User: An aromatic tyrosine sits on a helix at the site I'm looking at on a bacterial phosphoesterase. How does this 69-residue minibinder meet it?

The target sequence is MLKILVLSDTHYYGNRSRCKELSTFIESCDKIFHLGDFISLEYYNSLKSTGKLLAVRGNNDFEIPSIKIEEDFIYNDFKIKLLHGHTENIDFLDYKFSDYNLILHGHIHHPYRSDRGSTIVASPGSVTSNRYVDYNSFMILTLDEKIDIEFVKTKS

The starting binder is QRPLTPRERARRRVVERLARSYRRSGGNARMAELLEQLEELVRPPSLSEERDARFDQLLEQYSEARRQQ

Structure prediction before any mutation:
């Protein structure tokens, strides 16, 4: 069993207050996925220092060298694609990545899940700046015999 | 008759989603023409590599037509 904290579009810069709900999950989860738009190098380094981070580049990550636009993660029989999503049409992701069980993306700033045959396309939203809903959010991903996705609402 | 590959199934799902959205929300004549061509391309059990490239081109043209309405 693998428990993963999935973040996107955190948009932390300057002295912006951090989401305090995250600290417990940063400690307890096995991995942290960040799907882009950190934004600061400071915040990236704080997550990288945990030794648990797998990250992809968002369209606003100008300060962060050397993170890739896409990453693959494989656990047991689960093949997972990570991308920010600013260069793709979300309606076609399951076609583009047809061999994947799960496609995780950011960019849209709201929680999202679409089951498309044997592929799930999902996005955690943002802990700072969700749109269209009156809460912020992140995702807890559990990989065991099945893929389990939980959206956690946070106070804005 | 063999099972469809994941890619073949994904193509059919994409076309079905586009067709459903068009019927629900409408669109323009260009979108209708492109949707008909997309539906025709996924009717056979499999596509050649040349027809794969044409499918991708039609998807891009459909996306563009949708953005311009």
């Amino acid at each position: 069993m693998l428990k993963i904290l999935v973040l996107s579009d955190t948009h932390y810069y300057g002295n912006r207050s951090r989401c305090k709900e995250l600290s417990t999950f940063i400690e307890s989860c096995d991995k942290i996925f960040h799907l882009g738009d950190f934004i600061s190098l400071e915040y990236y380094n704080s997550l990288k220092s945990t030794g648990k981070l797998l990250a992809v580049r968002g369209n606003n990550d100008f300060e962060i060298p050397s993170i890739k636009i896409e990453e693959d993660f494989i656990y047991n029989d689960f093949k997972i694609k990570l991308l920010h999503g600013h260069t793709e049409n979300i309606d076609f992701l399951d076609y583009k990545f047809s061999d994947y069980n799960l496609i995780l993306h950011g960019h849209i700033h709201h929680p999202y899940r679409s089951d498309r045959g044997s592929t799930i396309v999902a996005s955690p939203g943002s802990v700072t700046s969700n749109r269209y809903v009156d809460y912020n959010s992140f995702m807890i991903l559990t990989l065991d015999e099945k893929i389990d996705i939980e959206f956690v609402k946070t106070k804005s | 008759q063999r099972p469809l590959t994941p890619r073949e199934r994904a193509r059919r799902r994409v076309v079905e989603r586009l067709a459903r959205s068009y019927r629900r929300s409408g669109g323009n004549a260009r979108m209708a023409e492109l949707l008909e061509q997309l539906e025709e391309l996924v009717r056979p059990p499999s596509l050649s590599e040349e027809r794969d490239a044409r499918f991708d081109q039609l998807l891009e043209q459909y996306s563009e037509a949708r953005r311009q309405q």

Advisor: That residue is the target's Tyr95. The binder surrounds it with Arg7, Ala10 and Arg11 from helix 1, and Phe55, Asp56 and Leu59 from helix 3. Arg7 and Asp56 also hydrogen-bond to it. The target's neighbouring Phe92 lies against binder Val14, Leu18 and Leu59. Binder Arg13 and Arg17 form salt bridges with target Asp94, and binder Arg66 forms one with target Asp91.

All structures and binding outcomes here are computational estimates, and none has been measured. Each variant is compared with the reference, the best design up to that point.

User: What happens with R7E, R13F and D52T in the binder?

Advisor: They are predicted to impair binding, so the starting design remains the reference. The variant has no reliable pose, leaving only the old contacts to reason from. Glutamate reverses the charge of Arg7 beside target Tyr95. Phenylalanine cannot reproduce Arg13's salt bridge to target Asp94 or its hydrogen bond to the backbone of target Arg116. Either could matter, while Asp52 only grazes the tyrosine.

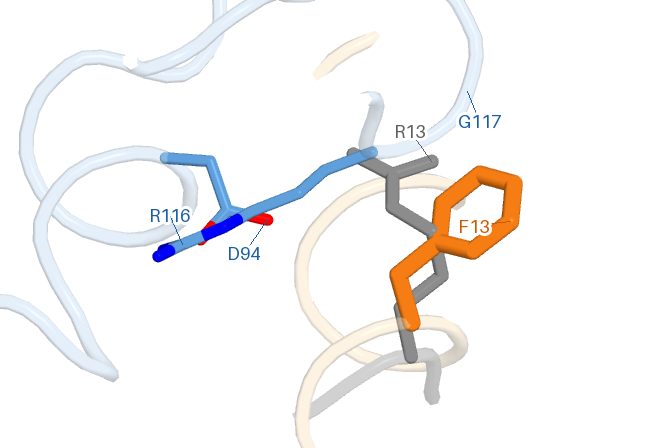
R13F near target Asp94, Arg116 and Gly117, with the old side chain in gray, the new one in orange and target residues in blue. Throughout, dashed lines are the polar contacts of just the one model drawn; only those that persist from model to model count as bonds in the text.

User: How about V14L, R24Q and L38M?

Advisor: This variant is predicted to improve binding and becomes the reference. On helix 1, Val14 touches only target Phe92, whereas the longer leucine reaches both Phe92 and Tyr95. Binder Ser63 also settles against Phe92. Positions 24 and 38 have no lasting target contact before or after, so better nonpolar packing at 14 is the likeliest explanation, though it isn't isolated.

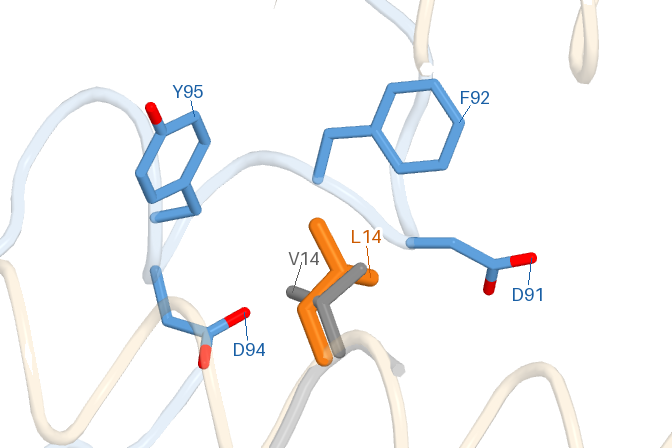
V14L beside target Asp91, Phe92, Asp94 and Tyr95.

User: And R7K with S63G?

Advisor: Predicted binding is essentially unchanged, and the reference stays. Lys7 still lies against target Tyr95 but lacks the arginine's hydrogen bond. Gly63, on helix 3, only brushes target Phe92. Meanwhile, binder Arg66 gains a hydrogen bond to target Asn89, which may offset those losses.

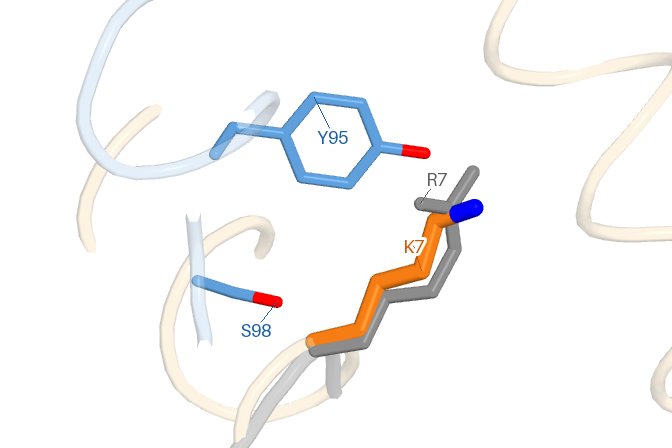
R7K next to target Tyr95 and Ser98.

User: What do A10Y, F55G and D56L do?

Advisor: They are predicted to impair binding severely and are dropped. No dependable pose emerges. All three original residues touch target Tyr95, and each change could disturb its pocket. Tyrosine may crowd the space that small Ala10 fits, glycine removes Phe55's ring, and leucine cannot make Asp56's hydrogen bond. Their separate effects are unknown.

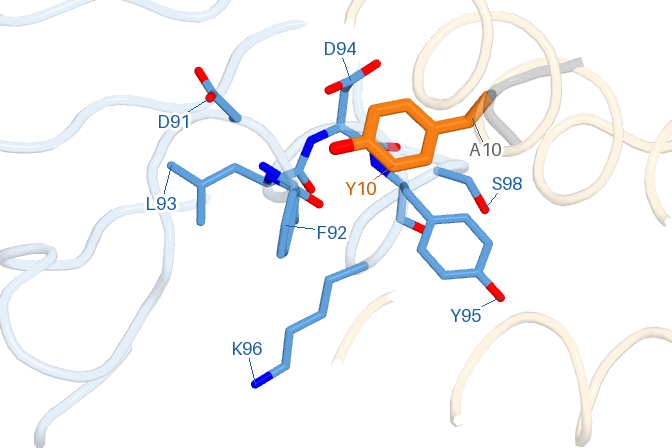
A10Y overlaid on the earlier design's pose, near target Phe92, Asp94, Tyr95 and Lys96.

User: Suppose the changes are R13Q, R17Q and S63W.

Advisor: The prediction is that they greatly impair binding, so the reference holds. The binder's placement becomes uncertain. Both arginines sit on helix 1 near target Asp94, and they hydrogen-bond to the target's backbone, Arg13 at Arg116 and Arg17 at Asp91. Glutamine is shorter and neutral, so it cannot form a salt bridge. A bulky Trp63 might also crowd target Phe92.

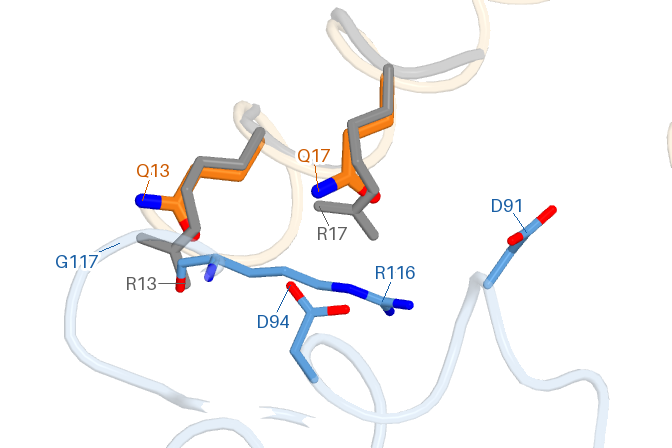
R13Q and R17Q overlaid on the earlier design's pose, with target Asp91, Asp94, Arg116 and Gly117.

User: What about R7N, R11F and S63T?

Advisor: These are expected to impair binding sharply, and none is kept. There is no trustworthy pose to inspect. In the reference, Arg7 and Arg11 both lie against target Tyr95. Asparagine may be too short to cover the ring, and a rigid phenylalanine may fit poorly beside it. Threonine also adds a branch next to target Phe92.

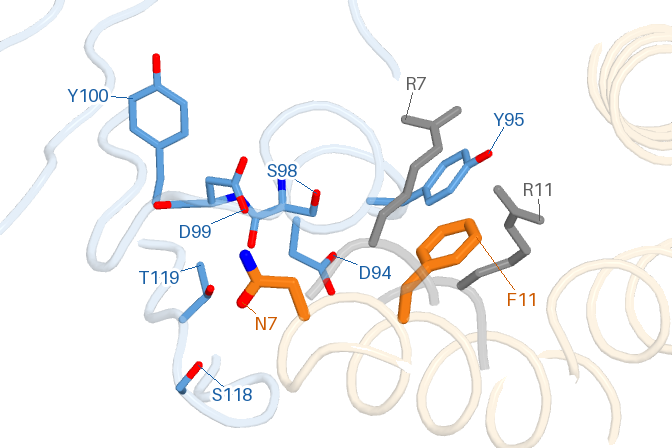
R7N and R11F overlaid on the earlier design's pose, near target Asp94, Tyr95, Ser98 and Asp99.

User: How does R7K fare with R11L?

Advisor: The pair is predicted to impair binding heavily and is set aside. Both changes replace arginines that touch target Tyr95, and the variant cannot be placed with confidence. R7K is tolerated alongside S63G, so suspicion falls on Leu11 or on losing both arginines in this particular sequence.

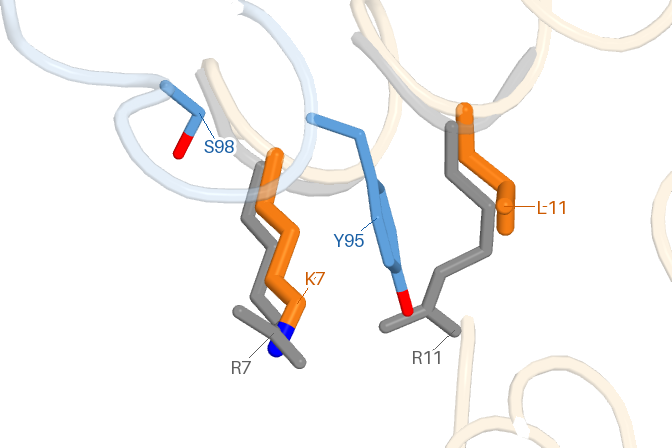
R7K and R11L beside target Tyr95 and Ser98.

User: And P6K, R7K and S63G together?

Advisor: They are predicted to improve binding, making this the new reference. Lys7 keeps contact with target Tyr95, Gly63 grazes target Phe92, and binder Arg66 hydrogen-bonds to target Asn89. Since R7K and S63G alone make little difference, the gain points to P6K in this setting. Pro6 rests on target Ser98, while lysine only skims Ser98 and Asp99. A positive charge near that aspartate may help, although no salt bridge appears.

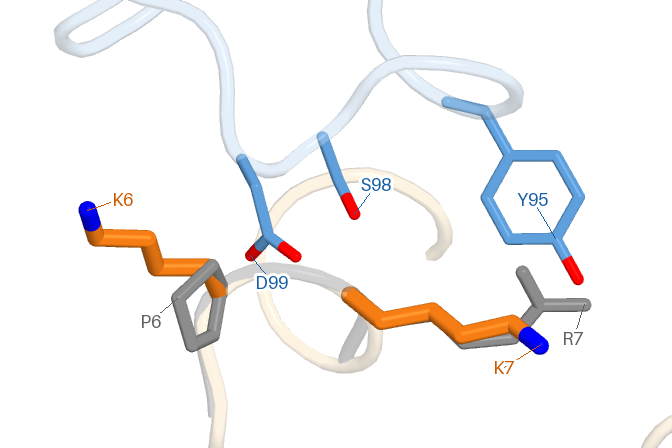
R7K and P6K near target Tyr95, Ser98 and Asp99.

User: What comes of Y22F and E49P?

Advisor: The variant is predicted to improve binding and takes over as the reference. The contacts don't explain why. Neither position, on helices 1 and 3 respectively, holds a target contact before or after, and binder Arg66 loses its hydrogen bond to target Asn89. An effect on the binder's own fold is possible.

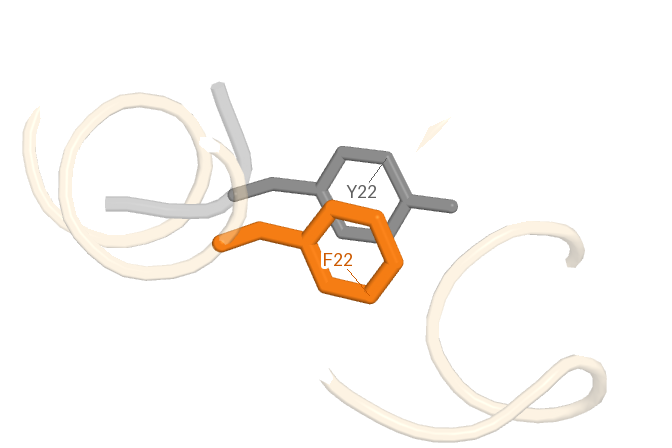
Y22F, with no target residue close enough to be drawn.

User: How about E39Q, V42A and R43A?

Advisor: Predicted binding stays about level, so they aren't adopted. These positions lie on helix 2 and the following loop, and neither the old nor the new side chains engage the target.

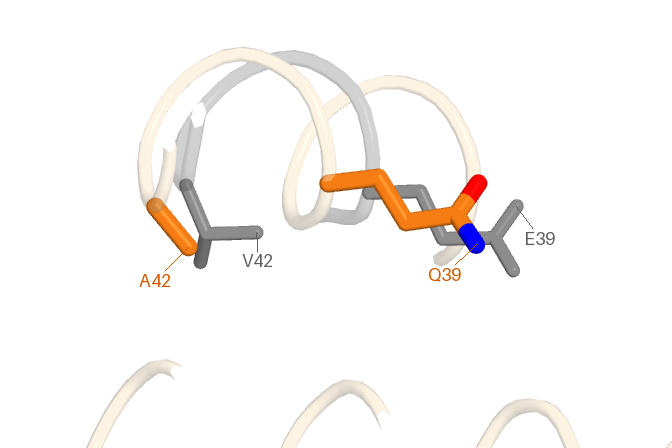
E39Q and V42A, with no target residue within drawing range.

User: What is the effect of K7Y, R17E and F55K?

Advisor: They are predicted to impair binding drastically, and the reference is retained. No credible pose is found. Glu17 would put a negative charge where arginine pairs with target Asp94, probably turning attraction into repulsion. Around target Tyr95, Lys55 replaces a nonpolar ring with a charged chain, and Tyr7 replaces a flexible chain with a bulky ring. Any of these could contribute.

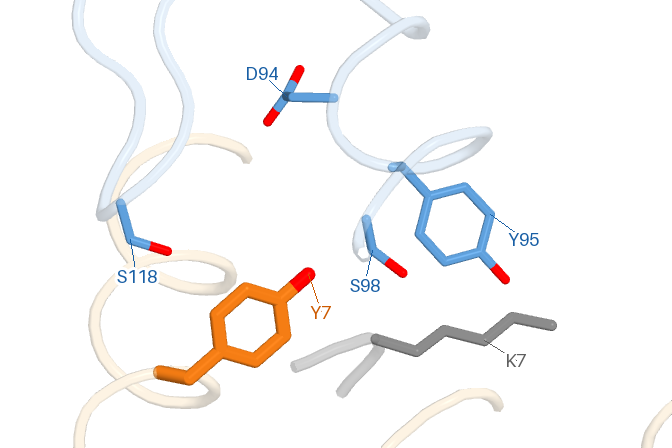
K7Y overlaid on the earlier design's pose, with target Asp94, Tyr95, Ser98 and Ser118.

User: What if K6P and L14V restore the original residues, along with E39Q?

Advisor: That is predicted to impair binding by a wide margin, so it isn't carried forward. Val14 keeps target Phe92 but loses Tyr95. Pro6 returns to target Ser98, giving up the light touch on Asp99, and Gln39 makes no steady contact. Binder Arg13 regains a salt bridge to target Asp94, which the reference by now lacks, and Arg66 again bonds to target Asn89. These polar gains apparently cannot make up for the two reversions.

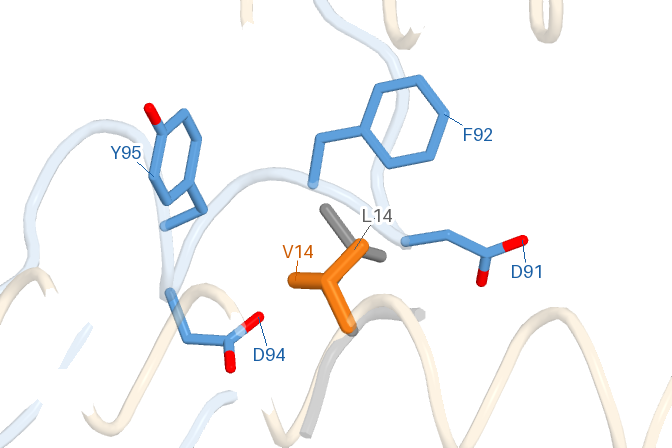
L14V beside target Asp91, Phe92, Asp94 and Tyr95.

User: And L14V with R30K and E40K?

Advisor: This combination is also expected to impair binding strongly and is discarded. Positions 30 and 40, on helix 2, have no stable contact with the target in either form. Val14 again loses target Tyr95, this time with Lys6 still present. That strengthens the inference that leucine's reach to both aromatic rings matters.

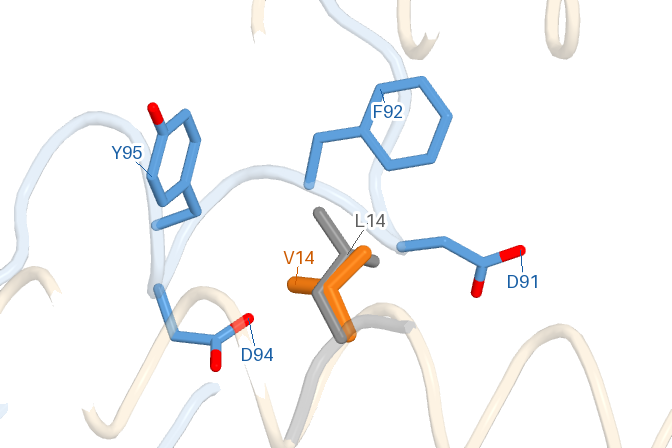
L14V with the nearby target residues Asp91, Phe92, Asp94 and Tyr95.

User: What happens with R13K, L18E and F55L?

Advisor: They are predicted to impair binding substantially, leaving the reference in place. The pose is unreliable. Lysine keeps Arg13's charge but lacks its flat guanidinium group, and may not reproduce its contacts with target Arg116 and Gly117. Glu18 would press a charge against target Phe92, and Leu55 offers target Tyr95 less surface than phenylalanine. No single cause can be picked out.

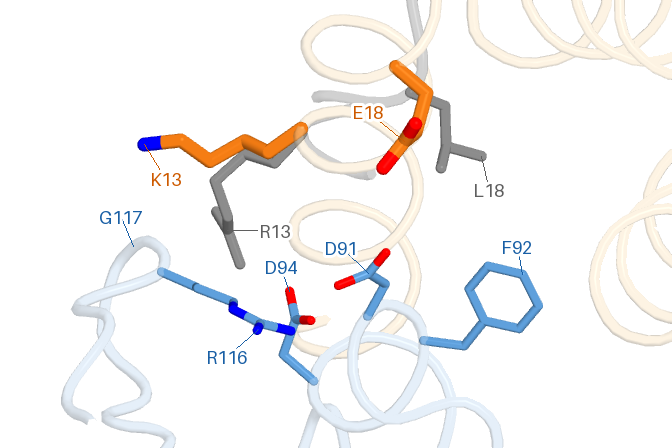
R13K and L18E overlaid on the earlier design's pose, with target Asp91, Phe92, Asp94, Arg116 and Gly117.

User: How do R11L, V42A and D52M fare?

Advisor: They are predicted to improve binding, and the variant becomes the reference. Leu11 lies against target Tyr95, Met52 touches it lightly where Asp52 has no steady contact, and binder Lys7 gains a hydrogen bond to its backbone. Ala42 stays out of the interface. More nonpolar surroundings may suit the ring. However, Leu11 and Lys7 together fare badly in the earlier prediction, so leucine's value seems to depend on the rest of the sequence, perhaps including Met52.

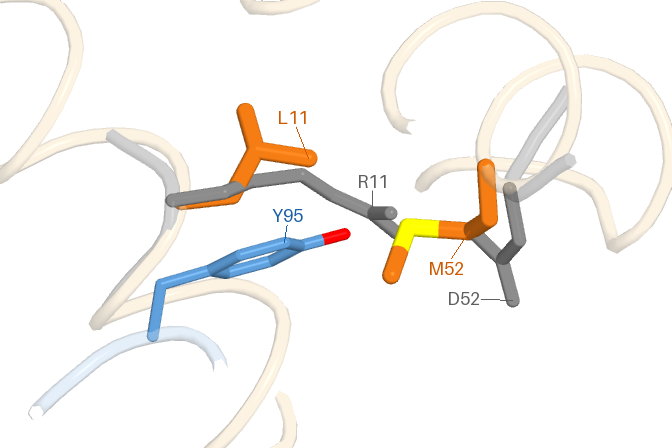
R11L and D52M around target Tyr95.

User: What about N28T, R43A and Q68A?

Advisor: No appreciable shift in binding is predicted, and the reference stands. Positions 28 and 43 are in loops and 68 is at the end of helix 3. None has a lasting target contact before or after.

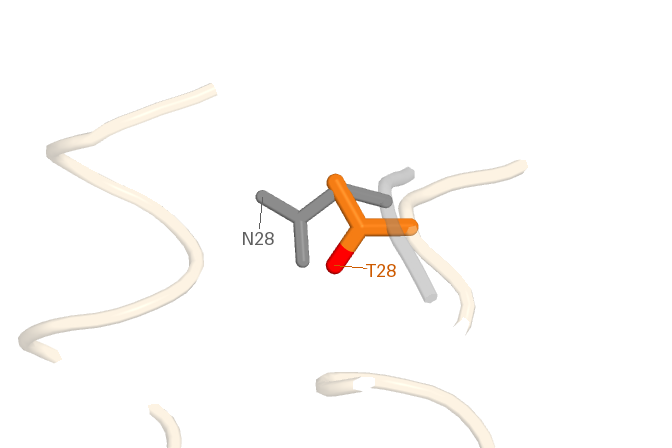
N28T, with no target residue near enough to be shown.

User: Which design is best overall?

Advisor: It is the reference that R11L, V42A and D52M produce, which also carries P6K, R7K, V14L, Y22F, R24Q, L38M, E49P and S63G. Its interface is modelled with confidence, and it is predicted to bind far better than the starting design.

Its sequence is QRPLTKKERALRRLVERLARSFRQSGGNARMAELLEQMEELARPPSLSPERMARFDQLLEQYGEARRQQ

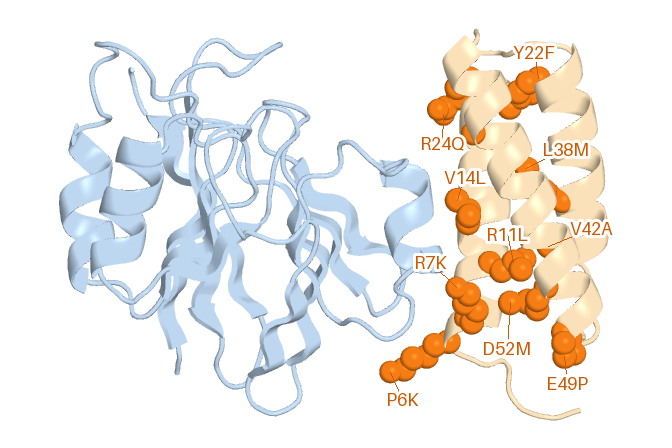
The whole final complex, with the target in pale blue, the binder in pale orange and side chains that differ from the start as orange spheres.

User: So what does this target want from a binder?

Advisor: The predictions favor close, largely nonpolar packing around the target's Tyr95 and Phe92. In the binder, Leu14 and Leu59 span both rings, and Leu18 covers Phe92. Small Ala10, aromatic Phe55 and, in this sequence, Leu11 enclose Tyr95, while Lys7 and Asp56 supply hydrogen bonds to it.

Around that patch, they favor positive side chains. Binder Arg17 pairs with target Asp94, Arg66 pairs with target Asp91, Arg13 holds the backbone of target Arg116, and Lys6 sits near target Asp99.

They disfavor shortening Leu14 to valine, as well as combinations that replace Arg13, Arg17 or Phe55, crowd position 10, or put an acid at 7 or 18. Because those changes come in groups, the predictions support preserving the arrangement as a whole more firmly than they establish a rule for any one position.